# Side-chain swaps in a nanobody directed at a DUF4325 domain-containing protein

The surface that this nanobody (VHH) covers on its target, a DUF4325 domain-containing protein from Pseudomonadota, is mostly helical. It is rich in glutamates, with basic residues and exposed nonpolar side chains among them.

Target sequence: MTKIIRIAQDFSDVPSGRHLADGEFSGERFREEWLVPALEKEDVVDVVFDDAEGYGSSFLEEAFGGLVRAHGYTKEFLAKHLRLIAESRAAQRYRRVAQSVIDEALVTAGRE

Starting nanobody sequence: QVQLVESGGALVQPGGSLRLSCAASGRTSGITAMRWYRQAPGKEREWVAYIFFVSGKLLYEDSVKGRFTISRDDARNTVYLQMNSLKPEDTAVYYCAAQDMDSPPARVYWGQGTQVTVSS

Numbering is sequential along each chain, with no antibody scheme applied. All structures and effects on binding are computed, not measured.

In the starting model, CDR1 of the binder meets target E33 and P37, CDR2 extends from target L20 along the stretch from E28 to E40, and CDR3 reaches toward target K3, W34 and K41. Each candidate is made from, and compared with, the best design so far, called the parent sequence.

## 1. T32W+K57R

T32W+K57R is predicted to be very harmful. In the parent sequence, T32 of CDR1 hydrogen-bonds to the backbone of target E33 and rests against P37, while K57 of CDR2 forms a salt bridge with target E28. The candidate cannot be placed reliably on the target. Tryptophan may be too bulky for the threonine's site, but the two swaps are not separated here.

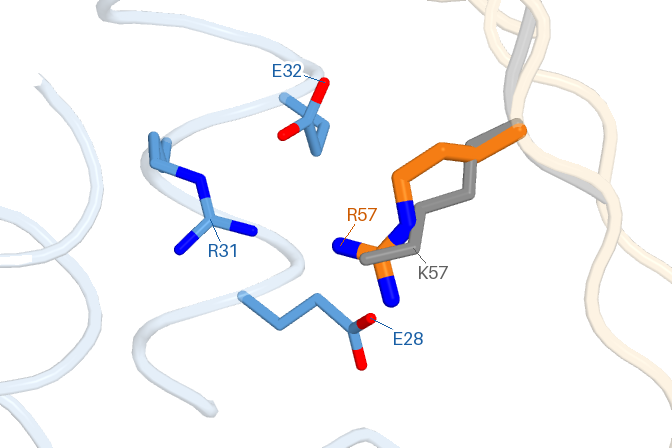
K57R near target E28, R31 and E32, with the candidate laid onto the parent's pose (old side chain gray, new side chain orange, target residues blue). Dashes in these pictures mark polar contacts in a single prediction; the text counts only contacts that most of the models share.

## 2. S55N+M101K

A large loss of affinity is expected from S55N+M101K. S55 of CDR2 normally hydrogen-bonds to target E32, and M101 of CDR3 lies against target K3, W34, P37 and A38. No dependable binding mode emerges after the swaps. Lysine would bring charge to a largely nonpolar patch beside target K3, and asparagine might not reproduce the serine's hydrogen bond; either could contribute.

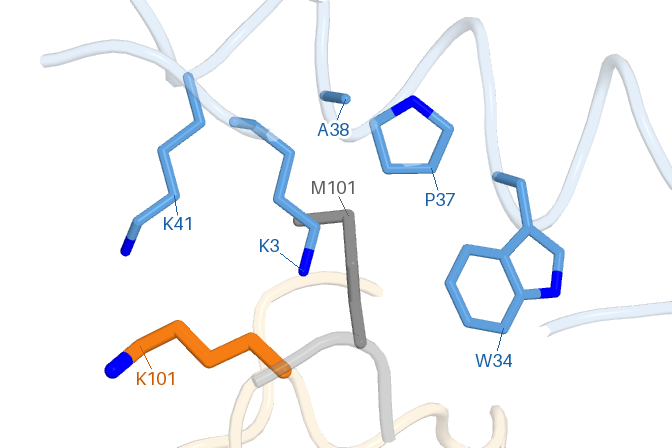
M101K with target K3, W34, P37, A38 and K41.

## 3. F52D

F52D, in CDR2, is expected to reduce affinity sharply. The binder's phenyl ring lies against target E32 and E33, and with aspartate in its place the complex becomes uncertain. Glutamates offer methylene groups for a ring to pack against, so the swap probably both removes packing and sets a negative charge against acidic neighbors.

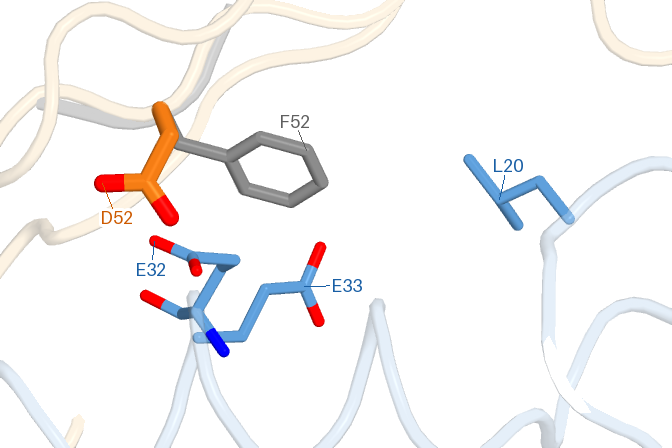
F52D, laid onto the parent's pose, beside target L20, E32 and E33.

## 4. F52I+Q99H

The prediction for F52I+Q99H is that it is strongly harmful. Binder F52 and Q99, the latter in CDR3, both touch target E33, and Q99 also meets target W34. The candidate has no trustworthy placement from which to read new contacts. Both swaps reshape the surface presented to E33, and neither can be singled out.

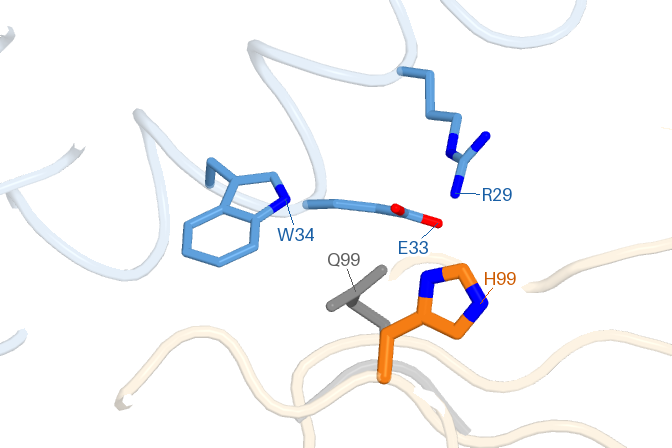
Q99H, laid onto the parent's pose, with target R29, E33 and W34.

## 5. Q99T

Q99T is expected to enhance affinity greatly. Where the binder's glutamine leans on target E33 and W34, threonine gives up W34 but stays against E33 and gains a hydrogen bond to it. A short, branched side chain may suit this spot because it has less flexibility to lose on binding. Q99T is carried forward into the parent sequence.

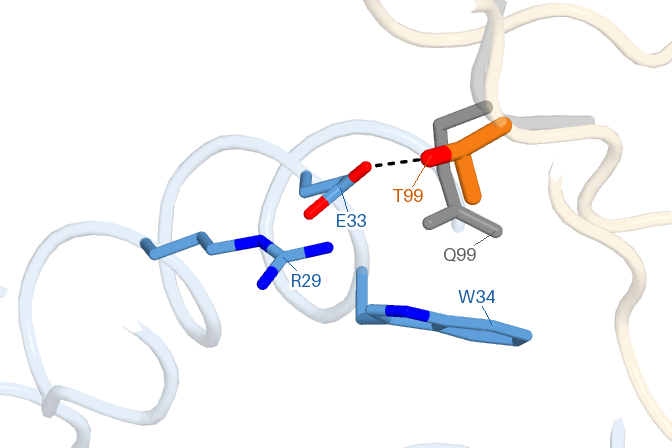
Q99T with target R29, E33 and W34.

## 6. T32V+K57R

T32V+K57R is predicted to be harmful. Valine at binder position 32 still touches target P37 but has no hydroxyl to bond with the backbone of E33. Arginine at binder position 57 trades the salt bridge with target E28 for one with E32, bonds to the backbone of A70, and remains near the like charge of R31. The new interactions apparently do not repay those lost, although the cost of each swap is unknown.

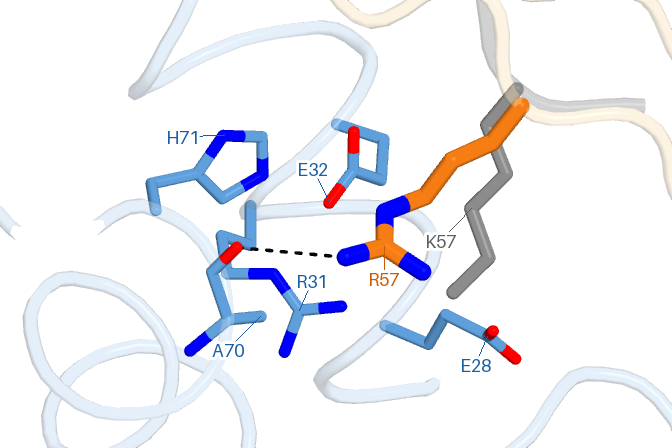
K57R among target E28, R31, E32, A70 and H71.

## 7. F52I+V54I

Predicted affinity falls steeply with F52I+V54I, both in CDR2. Binder F52 covers target E32 and E33 in the parent sequence, and binder V54 sits against target P37 and E40. With two isoleucines the nanobody finds no convincing position. Both positions stay hydrophobic, which suggests that shape matters for at least one of them.

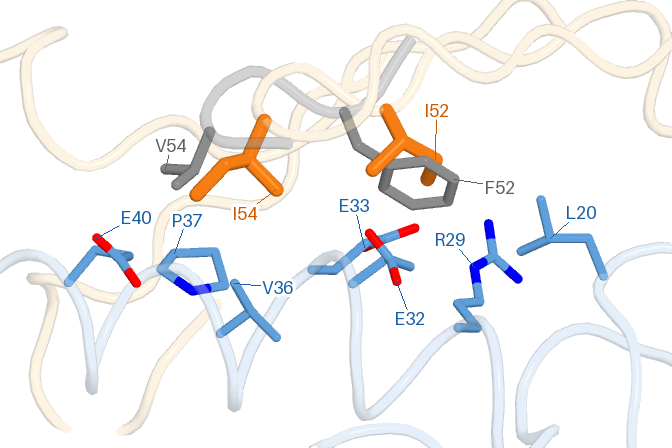
F52I and V54I with target L20, R29, E32, E33, V36, P37 and E40.

## 8. A33V+L59F

A33V+L59F is expected to reduce affinity severely. A33 of the binder's CDR1 touches target E33, and L59 of CDR2 touches target L20 and E28. Both side chains grow, and the resulting complex is too uncertain to interpret. Crowding at either site is a plausible cause.

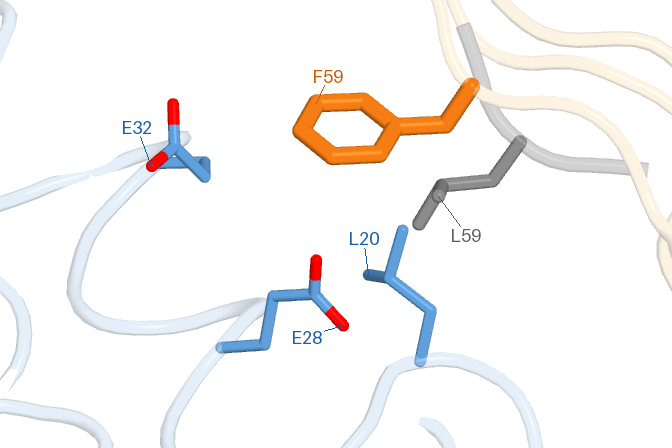
L59F beside target L20, E28 and E32.

## 9. T99S

The CDR3 swap T99S is predicted to be very harmful. Serine, like threonine, touches target E33 and hydrogen-bonds to it, so the contacts do not explain the result. Threonine's methyl group may fill a small space or steady the loop. A hydroxyl alone does not appear to account for its advantage over glutamine.

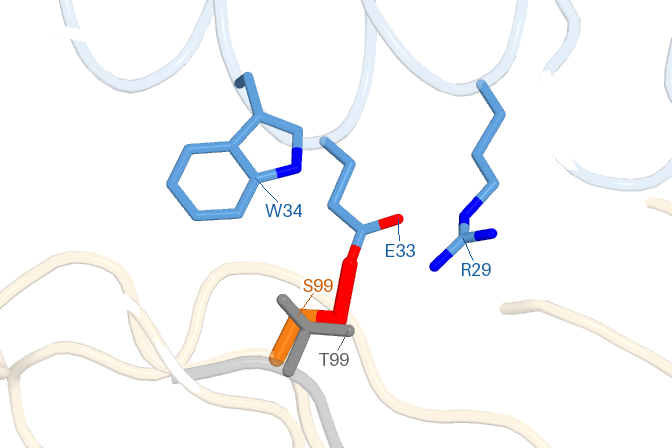
T99S with target R29, E33 and W34.

## 10. D102L

Lower affinity is expected for D102L. The aspartate, in CDR3, forms a salt bridge with target K41, whereas leucine only grazes target K3 and K41. This edge of the site is positively charged, and a hydrocarbon side chain probably offers too little to replace the charge pairing.

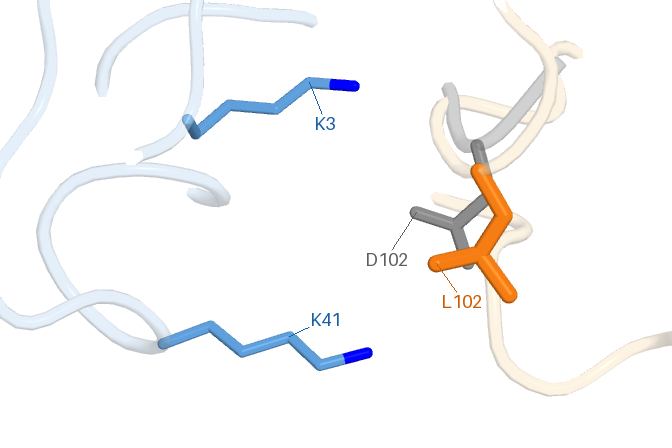
D102L near target K3 and K41.

## 11. V54L

V54L is predicted to be highly harmful. The binder's valine fits against target P37 and E40, but leucine leaves the complex without a well-defined arrangement. Leucine is a carbon larger and branches farther from the backbone, so the result suggests that this part of CDR2 has little room for added reach.

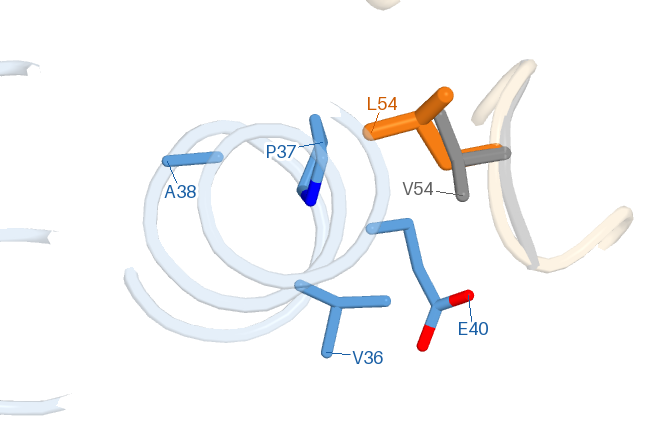
V54L, laid onto the parent's pose, with target V36, P37, A38 and E40.

## 12. R35Y+F52R

With R35Y+F52R, affinity is expected to drop a long way. R35 of CDR1 forms a salt bridge with target E33, despite the like charge of target R29 nearby, and binder F52 lies over target E32 and E33. The candidate cannot be positioned with confidence. An arginine at position 52 might seem to complement those glutamates, but it does not appear to make up for losing the original salt bridge and ring together.

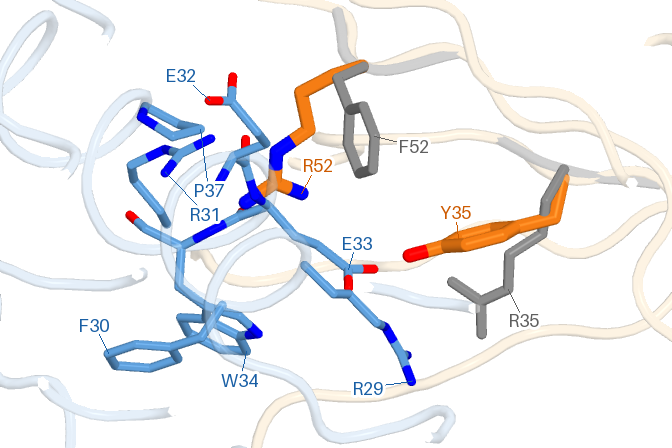
R35Y and F52R, laid onto the parent's pose, with target R29 through W34 and P37.

## 13. L59V

L59V is predicted to be helpful. Leucine at this CDR2 position touches target L20 and E28, while valine touches only L20. The shorter side chain may keep the useful hydrophobic contact while leaving more room for the charged E28, the partner of binder K57. L59V joins Q99T in the parent sequence.

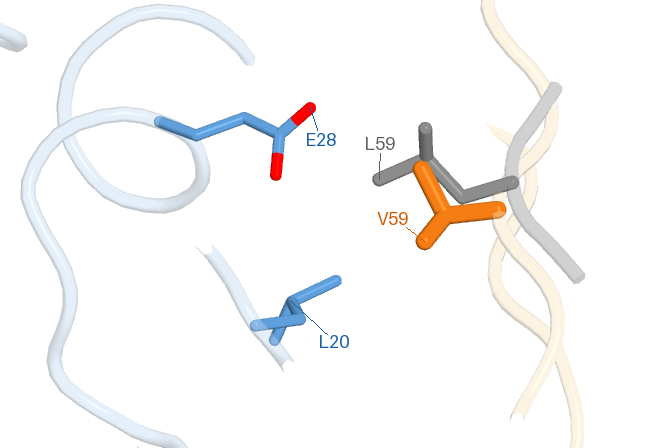
L59V beside target L20 and E28.

## 14. M101Y

M101Y is expected to reduce affinity greatly. Tyrosine preserves the hydrogen bond from the CDR3 backbone to target K3 and the contacts with W34 and A38. It loses target P37, but adds packing against K3 and a hydrogen bond to E42. These contacts do not readily explain so large a penalty; the rigid ring may simply fit less well than methionine.

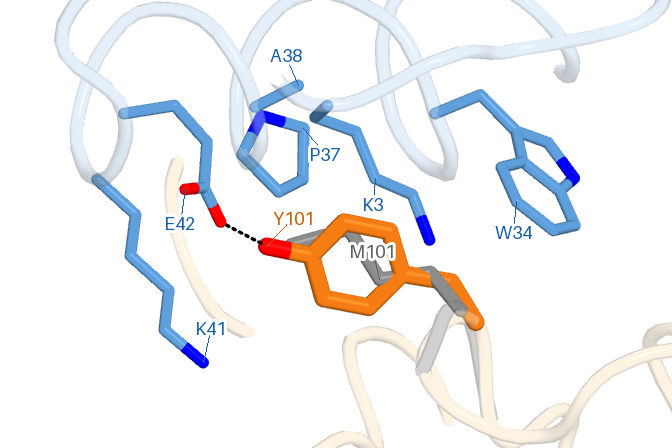
M101Y with target K3, W34, P37, A38, K41 and E42.

## 15. T32R

A strongly harmful effect is predicted for T32R. The CDR1 threonine bonds to the backbone of target E33 and touches P37, whereas the arginine candidate yields no reliable complex. Although the surrounding surface is acidic, so close an approach to the target backbone probably favors a small hydrogen-bonding side chain, consistent with the tryptophan and valine candidates.

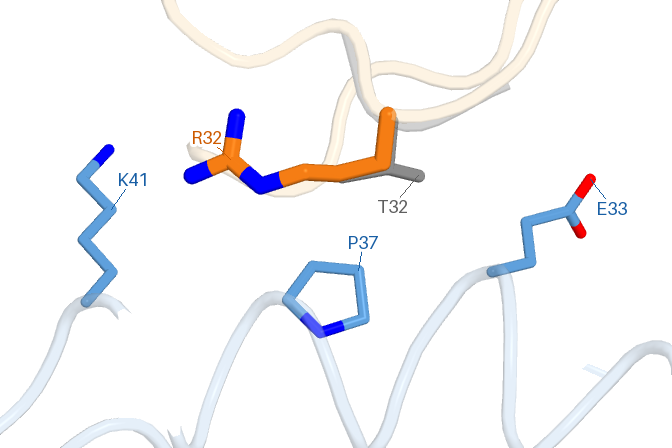
T32R, laid onto the parent's pose, near target E33, P37 and K41.

## 16. F52H

Much weaker binding is expected with F52H. The packing of binder F52 against target E32 and E33 gives way to a complex of doubtful geometry. Histidine is aromatic, but smaller and more polar than phenylalanine. Taken with the other swaps at this position, the result points to a need for a broad, nonpolar ring.

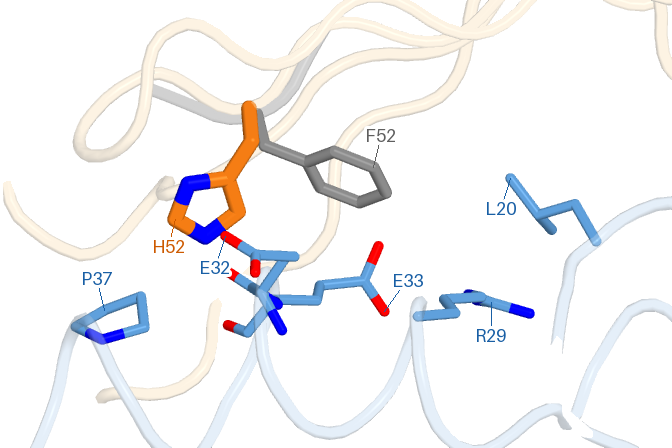
F52H, laid onto the parent's pose, with target L20, R29, E32, E33 and P37.

## 17. M101I+R107K

M101I+R107K, both in CDR3, is predicted to be very helpful. Isoleucine keeps the backbone hydrogen bond to target K3 and the contact with W34, while releasing P37 and A38. Neither arginine nor lysine at binder position 107 engages the target consistently.

Contacts also shift elsewhere. Binder W47 now touches target E24, binder Y50 hydrogen-bonds to that glutamate, and binder F52 reaches target L20. Meanwhile, binder V54 leaves target V36 and E40, and binder T99 loses its hydrogen bond to target E33. The gain may come from the nanobody settling toward L20 and E24, but it cannot be assigned to either swap. Both are carried forward.

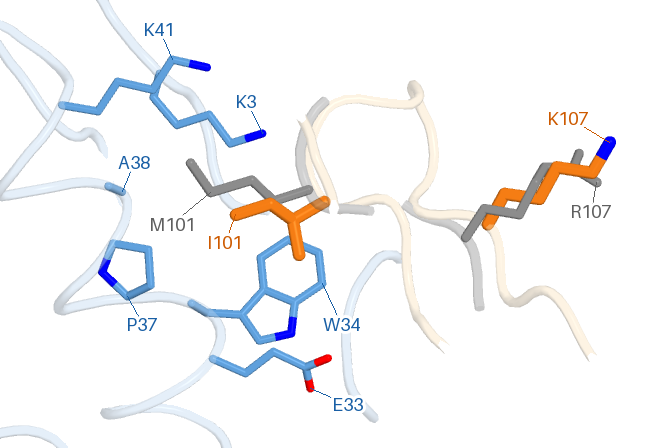
M101I and R107K with target K3, E33, W34, P37, A38 and K41.

## The resulting design and the target's preferences

The best design overall carries Q99T+L59V+M101I+R107K. It is expected to bind far better than the starting nanobody, and its interface is predicted with confidence.

Final nanobody sequence: QVQLVESGGALVQPGGSLRLSCAASGRTSGITAMRWYRQAPGKEREWVAYIFFVSGKLVYEDSVKGRFTISRDDARNTVYLQMNSLKPEDTAVYYCAATDIDSPPAKVYWGQGTQVTVSS

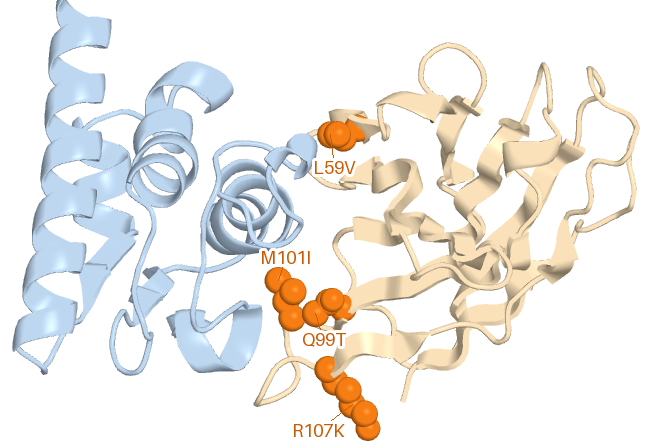
The whole final complex, with the target pale blue, the binder pale orange, and side chains that differ from the start as orange spheres.

The predictions favor a binder that meets the target's acidic helix with precisely placed polar groups around a nonpolar ring. Binder F52 lies over target L20, R29, E32 and E33. Around it, binder R35 and K57 pair with target E33 and E28, respectively, while the hydroxyls of binder T32 and S55 bond to the backbone of target E33 and to E32. On one flank, aromatic binder residues Y37, W47 and Y50 gather around target E24. On the other, binder I101 and A106 touch target W34, and an acidic residue at binder position 102 complements target K3 and K41.

Compact, beta-branched side chains are favored at several binder positions: threonine at 32 and 99, valine at 54 and 59, and isoleucine at 101, the last seen only together with K107. The predictions argue against replacing F52, removing the charge at 102, or adding bulk at 32, 54 or 101. Even conservative swaps such as V54L and T99S carry large predicted penalties, so on this surface exact fit appears to matter more than chemical similarity or added contacts.